The binder covers a surface of its target, a phage-related protein, that has two adjoining parts. One is a patch where a strand near the N-terminus lies beside the C-terminal end of the chain. The other is a helical face mixing hydrophobic and charged side chains.

Target sequence: MNTLKAVVWMGSSKDDLIAFPADARREAGYQLESVQRGEEPQDWKPMSSIGPGVREIRIREPSGAFRVMYLATRPEAIYVLHCFQKKSQQTSRQDLALAKARLKAVSNAT

Starting design, a 78-residue minibinder: SERKAVIELAIIKIEEFISAFPFWKYGDEEIEREEKRKRKGLPEKLKRFLKEFLRLYEEEGLSFAEAMQKVIALIKAE

Here is the predicted structure of the unmutated complex.
Amino acid sequence: MNTLKAVVWMGSSKDDLIAFPADARREAGYQLESVQRGEEPQDWKPMSSIGPGVREIRIREPSGAFRVMYLATRPEAIYVLHCFQKKSQQTSRQDLALAKARLKAVSNAT
Amino acid sequence: SERKAVIELAIIKIEEFISAFPFWKYGDEEIEREEKRKRKGLPEKLKRFLKEFLRLYEEEGLSFAEAMQKVIALIKAE
Repeated sequence: MNTLKAVVWMGSSKDDLIAFPADARREAGYQLESVQRGEEPQDWKPMSSIGPGVREIRIREPSGAFRVMYLATRPEAIYVLHCFQKKSQQTSRQDLALAKARLKAVSNAT
Repeated sequence: SERKAVIELAIIKIEEFISAFPFWKYGDEEIEREEKRKRKGLPEKLKRFLKEFLRLYEEEGLSFAEAMQKVIALIKAE
């Protein structure tokens, strides 16, 4: 059976993505499905300040600019660490710290 | 403790496999209805599969990945 890689939603990340406006939610889901197939999102950047292998999907819609931070280097699943609307040019320290804490939770359990 | 961290991650993974749903393809009303429906059965399913995960992990000594793969297979069989 050809199976998509599973998604594990850390903390409130699933609820946060559900709360995106519908256009941003749809695009985020489409990009995550690409990652589930082993492909790269259309617009992403590495987030090495959070940890090795962490990436950020960048989404821009009429409703705003949105981000999905994830880890896909683990064989068992893709871990979505943090989903948020970007309010300024730079990612806030709070968003970075939250993603870091959730990455640590993944590492501590495995 | 390490055990608490393992249990918390296992809960997260089991919940996602039990309640997986491509919510991005749907509108707010459909998402809300599906989330409510899945929440009604989730606690009992979670208890069952978490108990089996912990038996495999703690009693049989399987790795987290091995124990989780077996539990995922059980979830998929239902």

The binder's first helix lies along the strand, while the following loop and second helix meet the helical face around target K14, I18 and R25. Each variant is made from the current lead, the best design so far, and compared with it. All structures and outcomes here are computed predictions, not measurements.

In this model, W24->D appears to leave the binder worse at binding the target. W24, in the binder's loop, lies against target R25, G29 and E33, where the glycine leaves room for a broad ring. With aspartate the binder cannot be placed reliably, perhaps because a short acid covers little of that surface and brings negative charge toward E33.

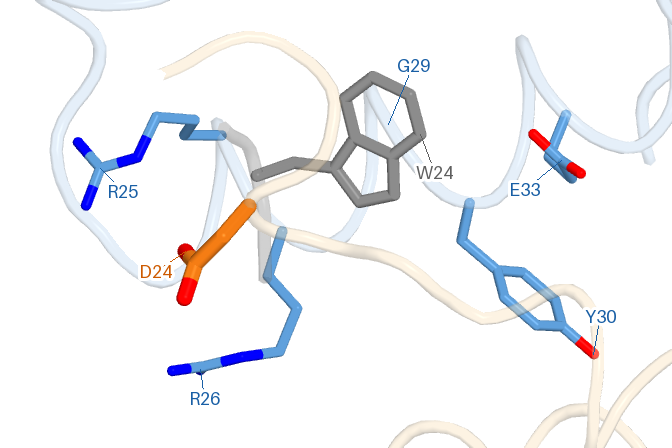
W24->D near target R25, G29 and E33, with the old side chain gray, the new one orange and target residues blue. These views use one predicted model apiece and draw its polar contacts as dashes; the description keeps to bonds found in a majority of the models.

All told, the Y26->W variant is predicted to bind the target more weakly. The binder's loop residue Y26 makes a backbone hydrogen bond to target R25, which tryptophan could in principle also do. The variant's position on the target is uncertain, however, and the contacts do not explain why.

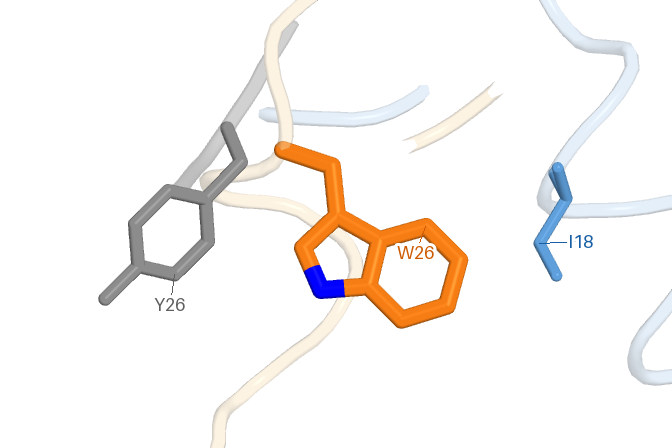
Y26->W, shown with target I18.

The F23->L variant probably binds less strongly, going by the prediction. F23 reaches from the binder's loop into a pocket lined by target W9, K14, L17, I18 and R25. Leucine yields no well-defined complex, which suggests that the pocket needs the size and flat shape of the ring as well as its hydrophobicity.

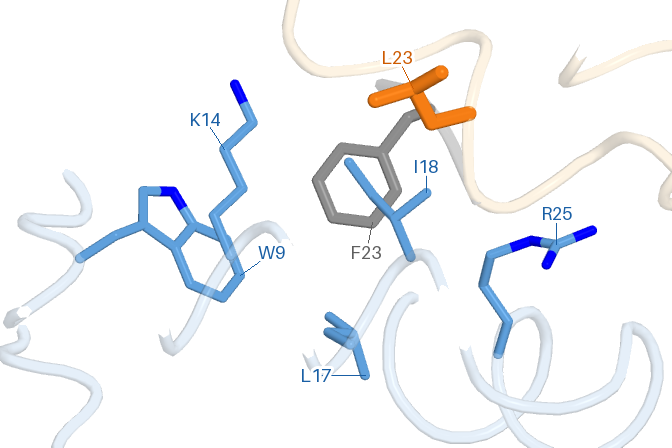
F23->L among target W9, K14, L17, I18 and R25.

As modelled, Y26->L appears to make the binder worse at binding. Leucine keeps the backbone that bonded to target R25, yet no dependable binding mode emerges. The tyrosine side chain may help shape the binder's loop in a way that neither leucine nor tryptophan reproduces.

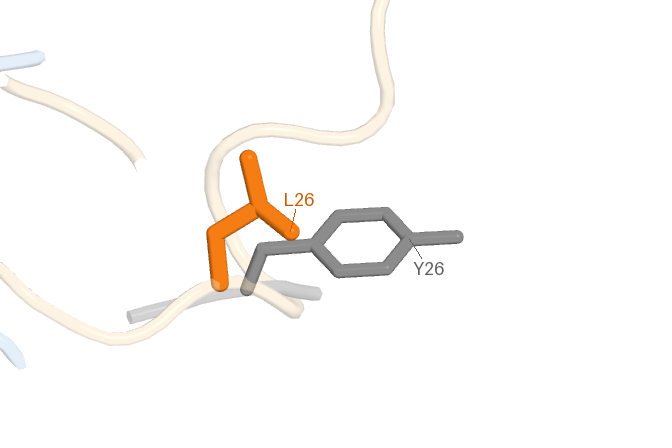
Y26->L, with no target residue close enough to be drawn.

Overall, the I31->F variant is computed to bind more weakly. I31, on the binder's second helix, rests against target I18 and R25, both of which also touch binder F23. A phenyl ring may crowd this shared corner, though the modelled complex is too uncertain to show it.

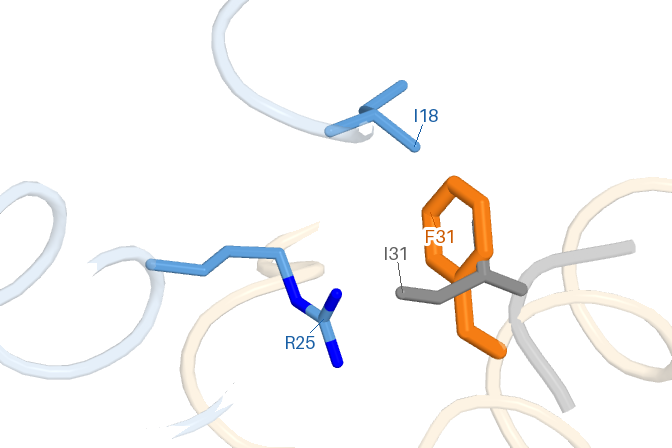
I31->F beside target I18 and R25.

The Y26->D variant is expected to bind less strongly, so the starting design remains the current lead. An acid might seem a natural partner for target R25, but the original bond is made through the backbone, and no trustworthy arrangement appears with aspartate. An effect on loop shape is again plausible.

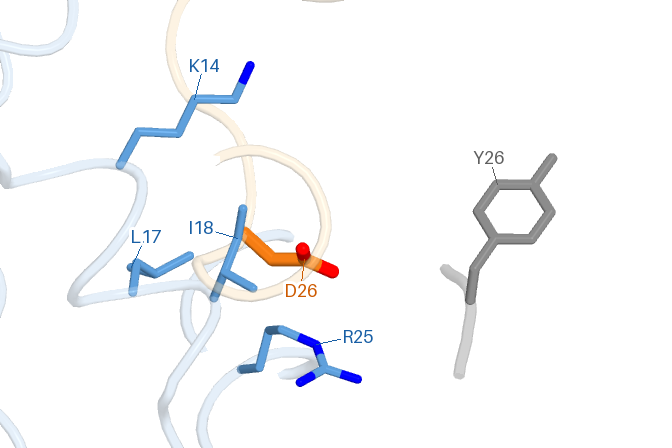
Y26->D laid onto the earlier design's pose, with target K14, L17, I18 and R25.

In this model, E16->S appears to leave the binder far better at binding the target. E16, on the binder's first helix, lies against target W9 and forms a salt bridge with target K14. Serine instead hydrogen-bonds to the backbone of W9. Nearby, binder I12 now touches target M10, and binder K13 gains a salt bridge to target E76 and a hydrogen bond to target Y79, although binder Y26 loses its bond to target R25. The shorter side chain probably lets the helix settle closer to the strand. This variant becomes the current lead.

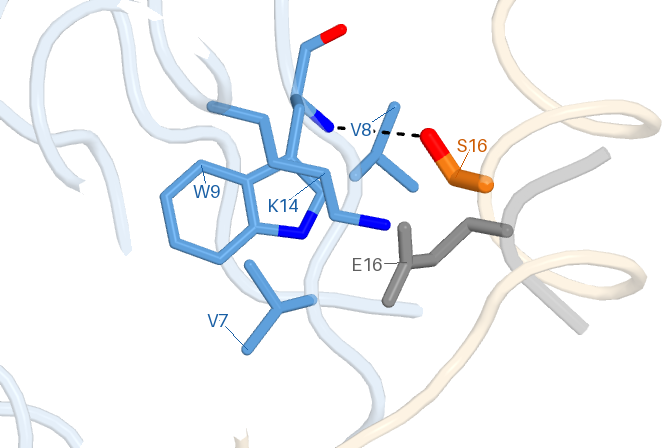
E16->S beside target V7, V8, W9 and K14.

All told, the I31->A variant is predicted to bind far more weakly than the new lead. Alanine removes most of the side chain that covers target I18 and R25, and the binder no longer finds a clear seat. Since phenylalanine also fares worse, the site seems to suit a nonpolar group of intermediate size.

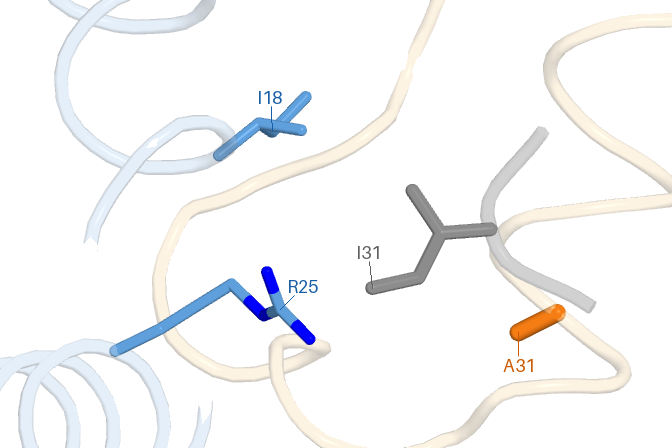
I31->A laid onto the earlier design's pose, with target I18 and R25.

The W24->F variant probably binds far less strongly, according to the model. In the current lead, binder W24 spans target R25, G29 and E33 and also hydrogen-bonds to E33. Phenylalanine leaves the binding geometry unresolved. Like aspartate, it lacks both the broad indole surface and its NH donor, and either could matter.

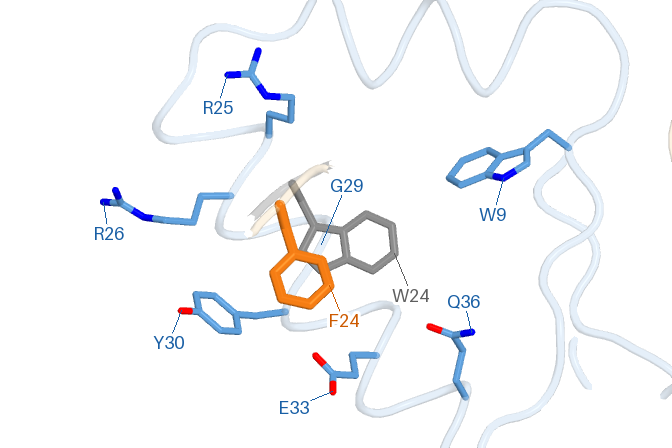
W24->F with target W9, R25, G29, Y30 and E33.

As modelled, Y26->I appears to leave the binder worse at binding the target. In the current lead, binder Y26 only grazes target R25, and isoleucine does the same, while binder E35 on the second helix loses its contact with target I18. With so little changing at the substituted position, the cost is probably indirect, in keeping with a role for tyrosine in shaping the loop.

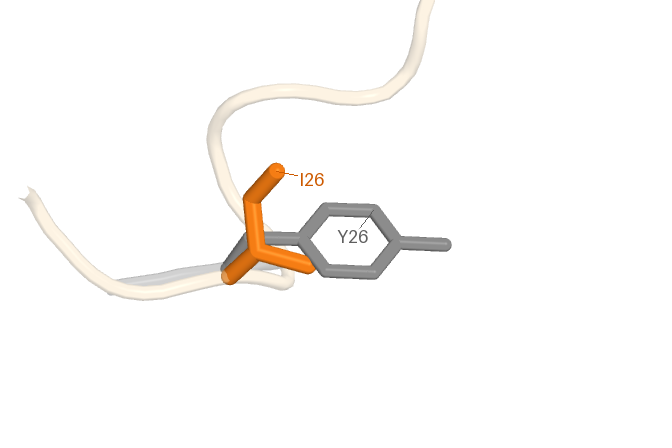
Y26->I, with no target residue near enough to appear.

Overall, the K25->F variant is computed to bind far more weakly. K25, in the binder's loop, forms a salt bridge with target E33, whereas phenylalanine simply leans on target Y30 and E33. Binder W24 picks up a contact with target W9, and binder Y26 regains its backbone bond to target R25, but these do not compensate. The likely cost is placing a nonpolar ring against a carboxylate that has lost its charged partner.

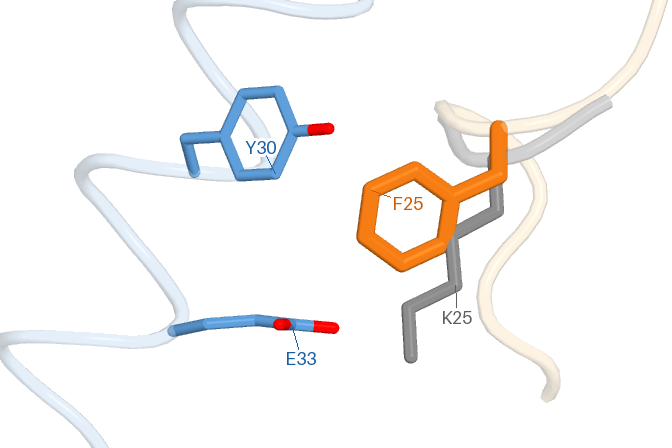
K25->F beside target Y30 and E33.

The F17->L variant is expected to bind far less strongly. F17, on the binder's first helix, sits against target A6, and leucine keeps that contact. Farther off, binder E35 loses both its contact with target I18 and its close approach to the like-charged target D15. These changes do not readily explain so large a drop, though the ring may cover the surface around the small alanine more fully than leucine can.

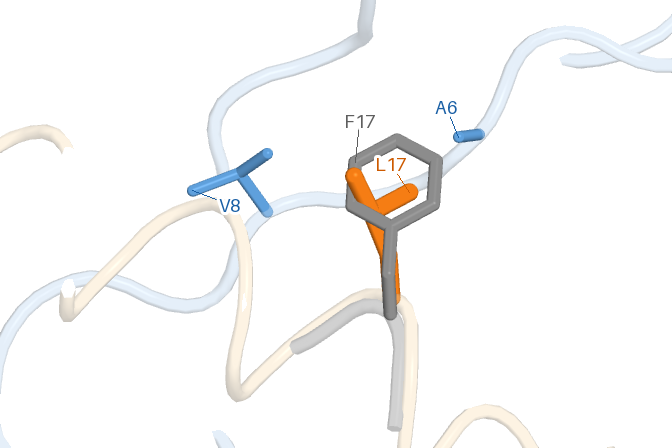
F17->L near target A6 and V8.

In this model, I7->T appears to leave the binder no better or worse at binding the target. Neither isoleucine nor threonine at this position on the first helix makes a lasting contact with the target, which probably explains the tolerance. Binder F64 gains a contact with target T110 to no evident benefit, and the substitution is not carried forward.

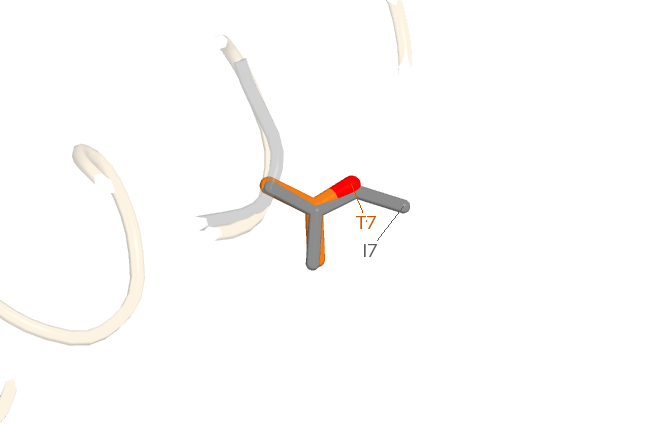
I7->T, with no target residue within drawing range.

All told, the K13->V variant is predicted to bind the target more strongly. K13, on the binder's first helix, touches target V8, forms a salt bridge with target E76 and hydrogen-bonds to target Y79. Valine gives up both polar interactions and nestles against V8 and Y79. Binder F64, on the fourth helix, now reaches target E76 and T110, and binder Y26 recovers its backbone bond to target R25. Meanwhile binder S19 loses a backbone bond to target K14, and binder E35 no longer lies close to target D15 or I18. A compact nonpolar group probably suits the surface of V8 and Y79 better than a long charged one, and may make room for the fourth helix. This variant becomes the current lead.

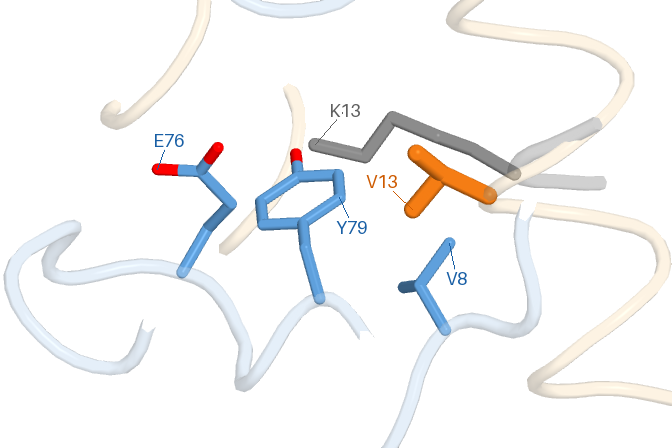
K13->V among target V8, E76 and Y79.

The I12->W variant probably binds less strongly, going by the prediction. Binder I12, on the first helix, rests on target M10, and tryptophan extends that contact to target G11. However, binder A5 and V6 lose their contacts with target N108 and A109 respectively, and binder F64 trades target E76 for A109. The bulky ring may lever the start of the helix away from the target's C-terminal end.

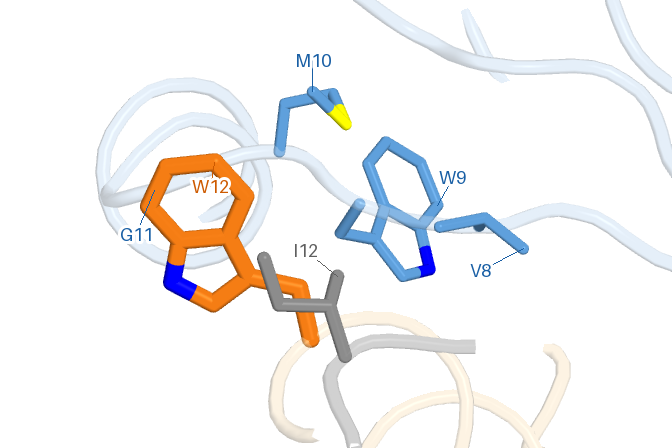
I12->W beside target V8, W9, M10 and G11.

As modelled, K76->Q appears to make no real difference to binding. K76, on the binder's fourth helix, only brushes target T3 and L4, and glutamine has no consistent contact at all. The position seems too peripheral for its charge to matter much, and the current lead stands.

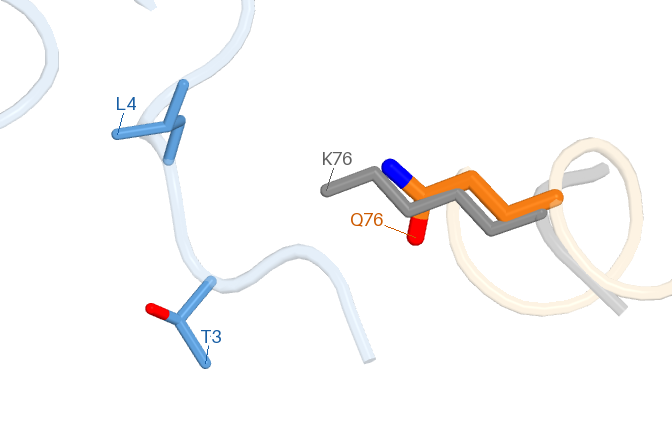
K76->Q near target T3 and L4.

The best design overall is the start with E16->S + K13->V. It is predicted to bind far more strongly than the starting design, and its interface is modelled with confidence.

Final design: SERKAVIELAIIVIESFISAFPFWKYGDEEIEREEKRKRKGLPEKLKRFLKEFLRLYEEEGLSFAEAMQKVIALIKAE

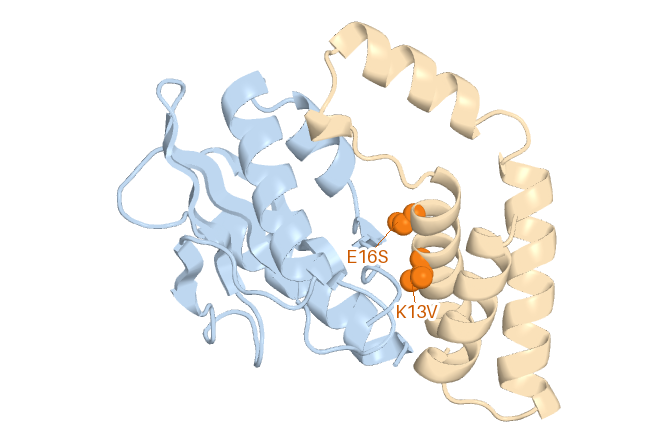
The whole final complex, with the target pale blue, the binder pale orange and the side chains from E16->S + K13->V as orange spheres.

Against the target's helical face, the predictions favor a binder loop with two aromatic anchors and a positive charge: F23 in the pocket formed by target W9, K14, L17, I18 and R25, W24 lying over target G29 and hydrogen-bonding to target E33, and K25 pairing with that same glutamate. Tyrosine is preferred at binder position 26 over every replacement tried, perhaps for the loop's shape. On the second helix, a medium-sized nonpolar side chain at position 31 covers target I18 and R25. Binder D28 and E35 add salt bridges to target R25 and K14 respectively, though neither is tested by substitution.

Along the strand, the predictions favor a close-fitting first helix, with a small polar serine at 16 to bond to the backbone of target W9, a compact valine at 13 against target V8 and Y79, isoleucine at 12 on target M10, and phenylalanine at 17 over target A6. They argue against the long charged side chains originally at binder positions 13 and 16, extra bulk at 12, a much larger or smaller residue at 31, smaller replacements for the rings at 17, 23 and 24, and trading the charge at 25 for a nonpolar ring.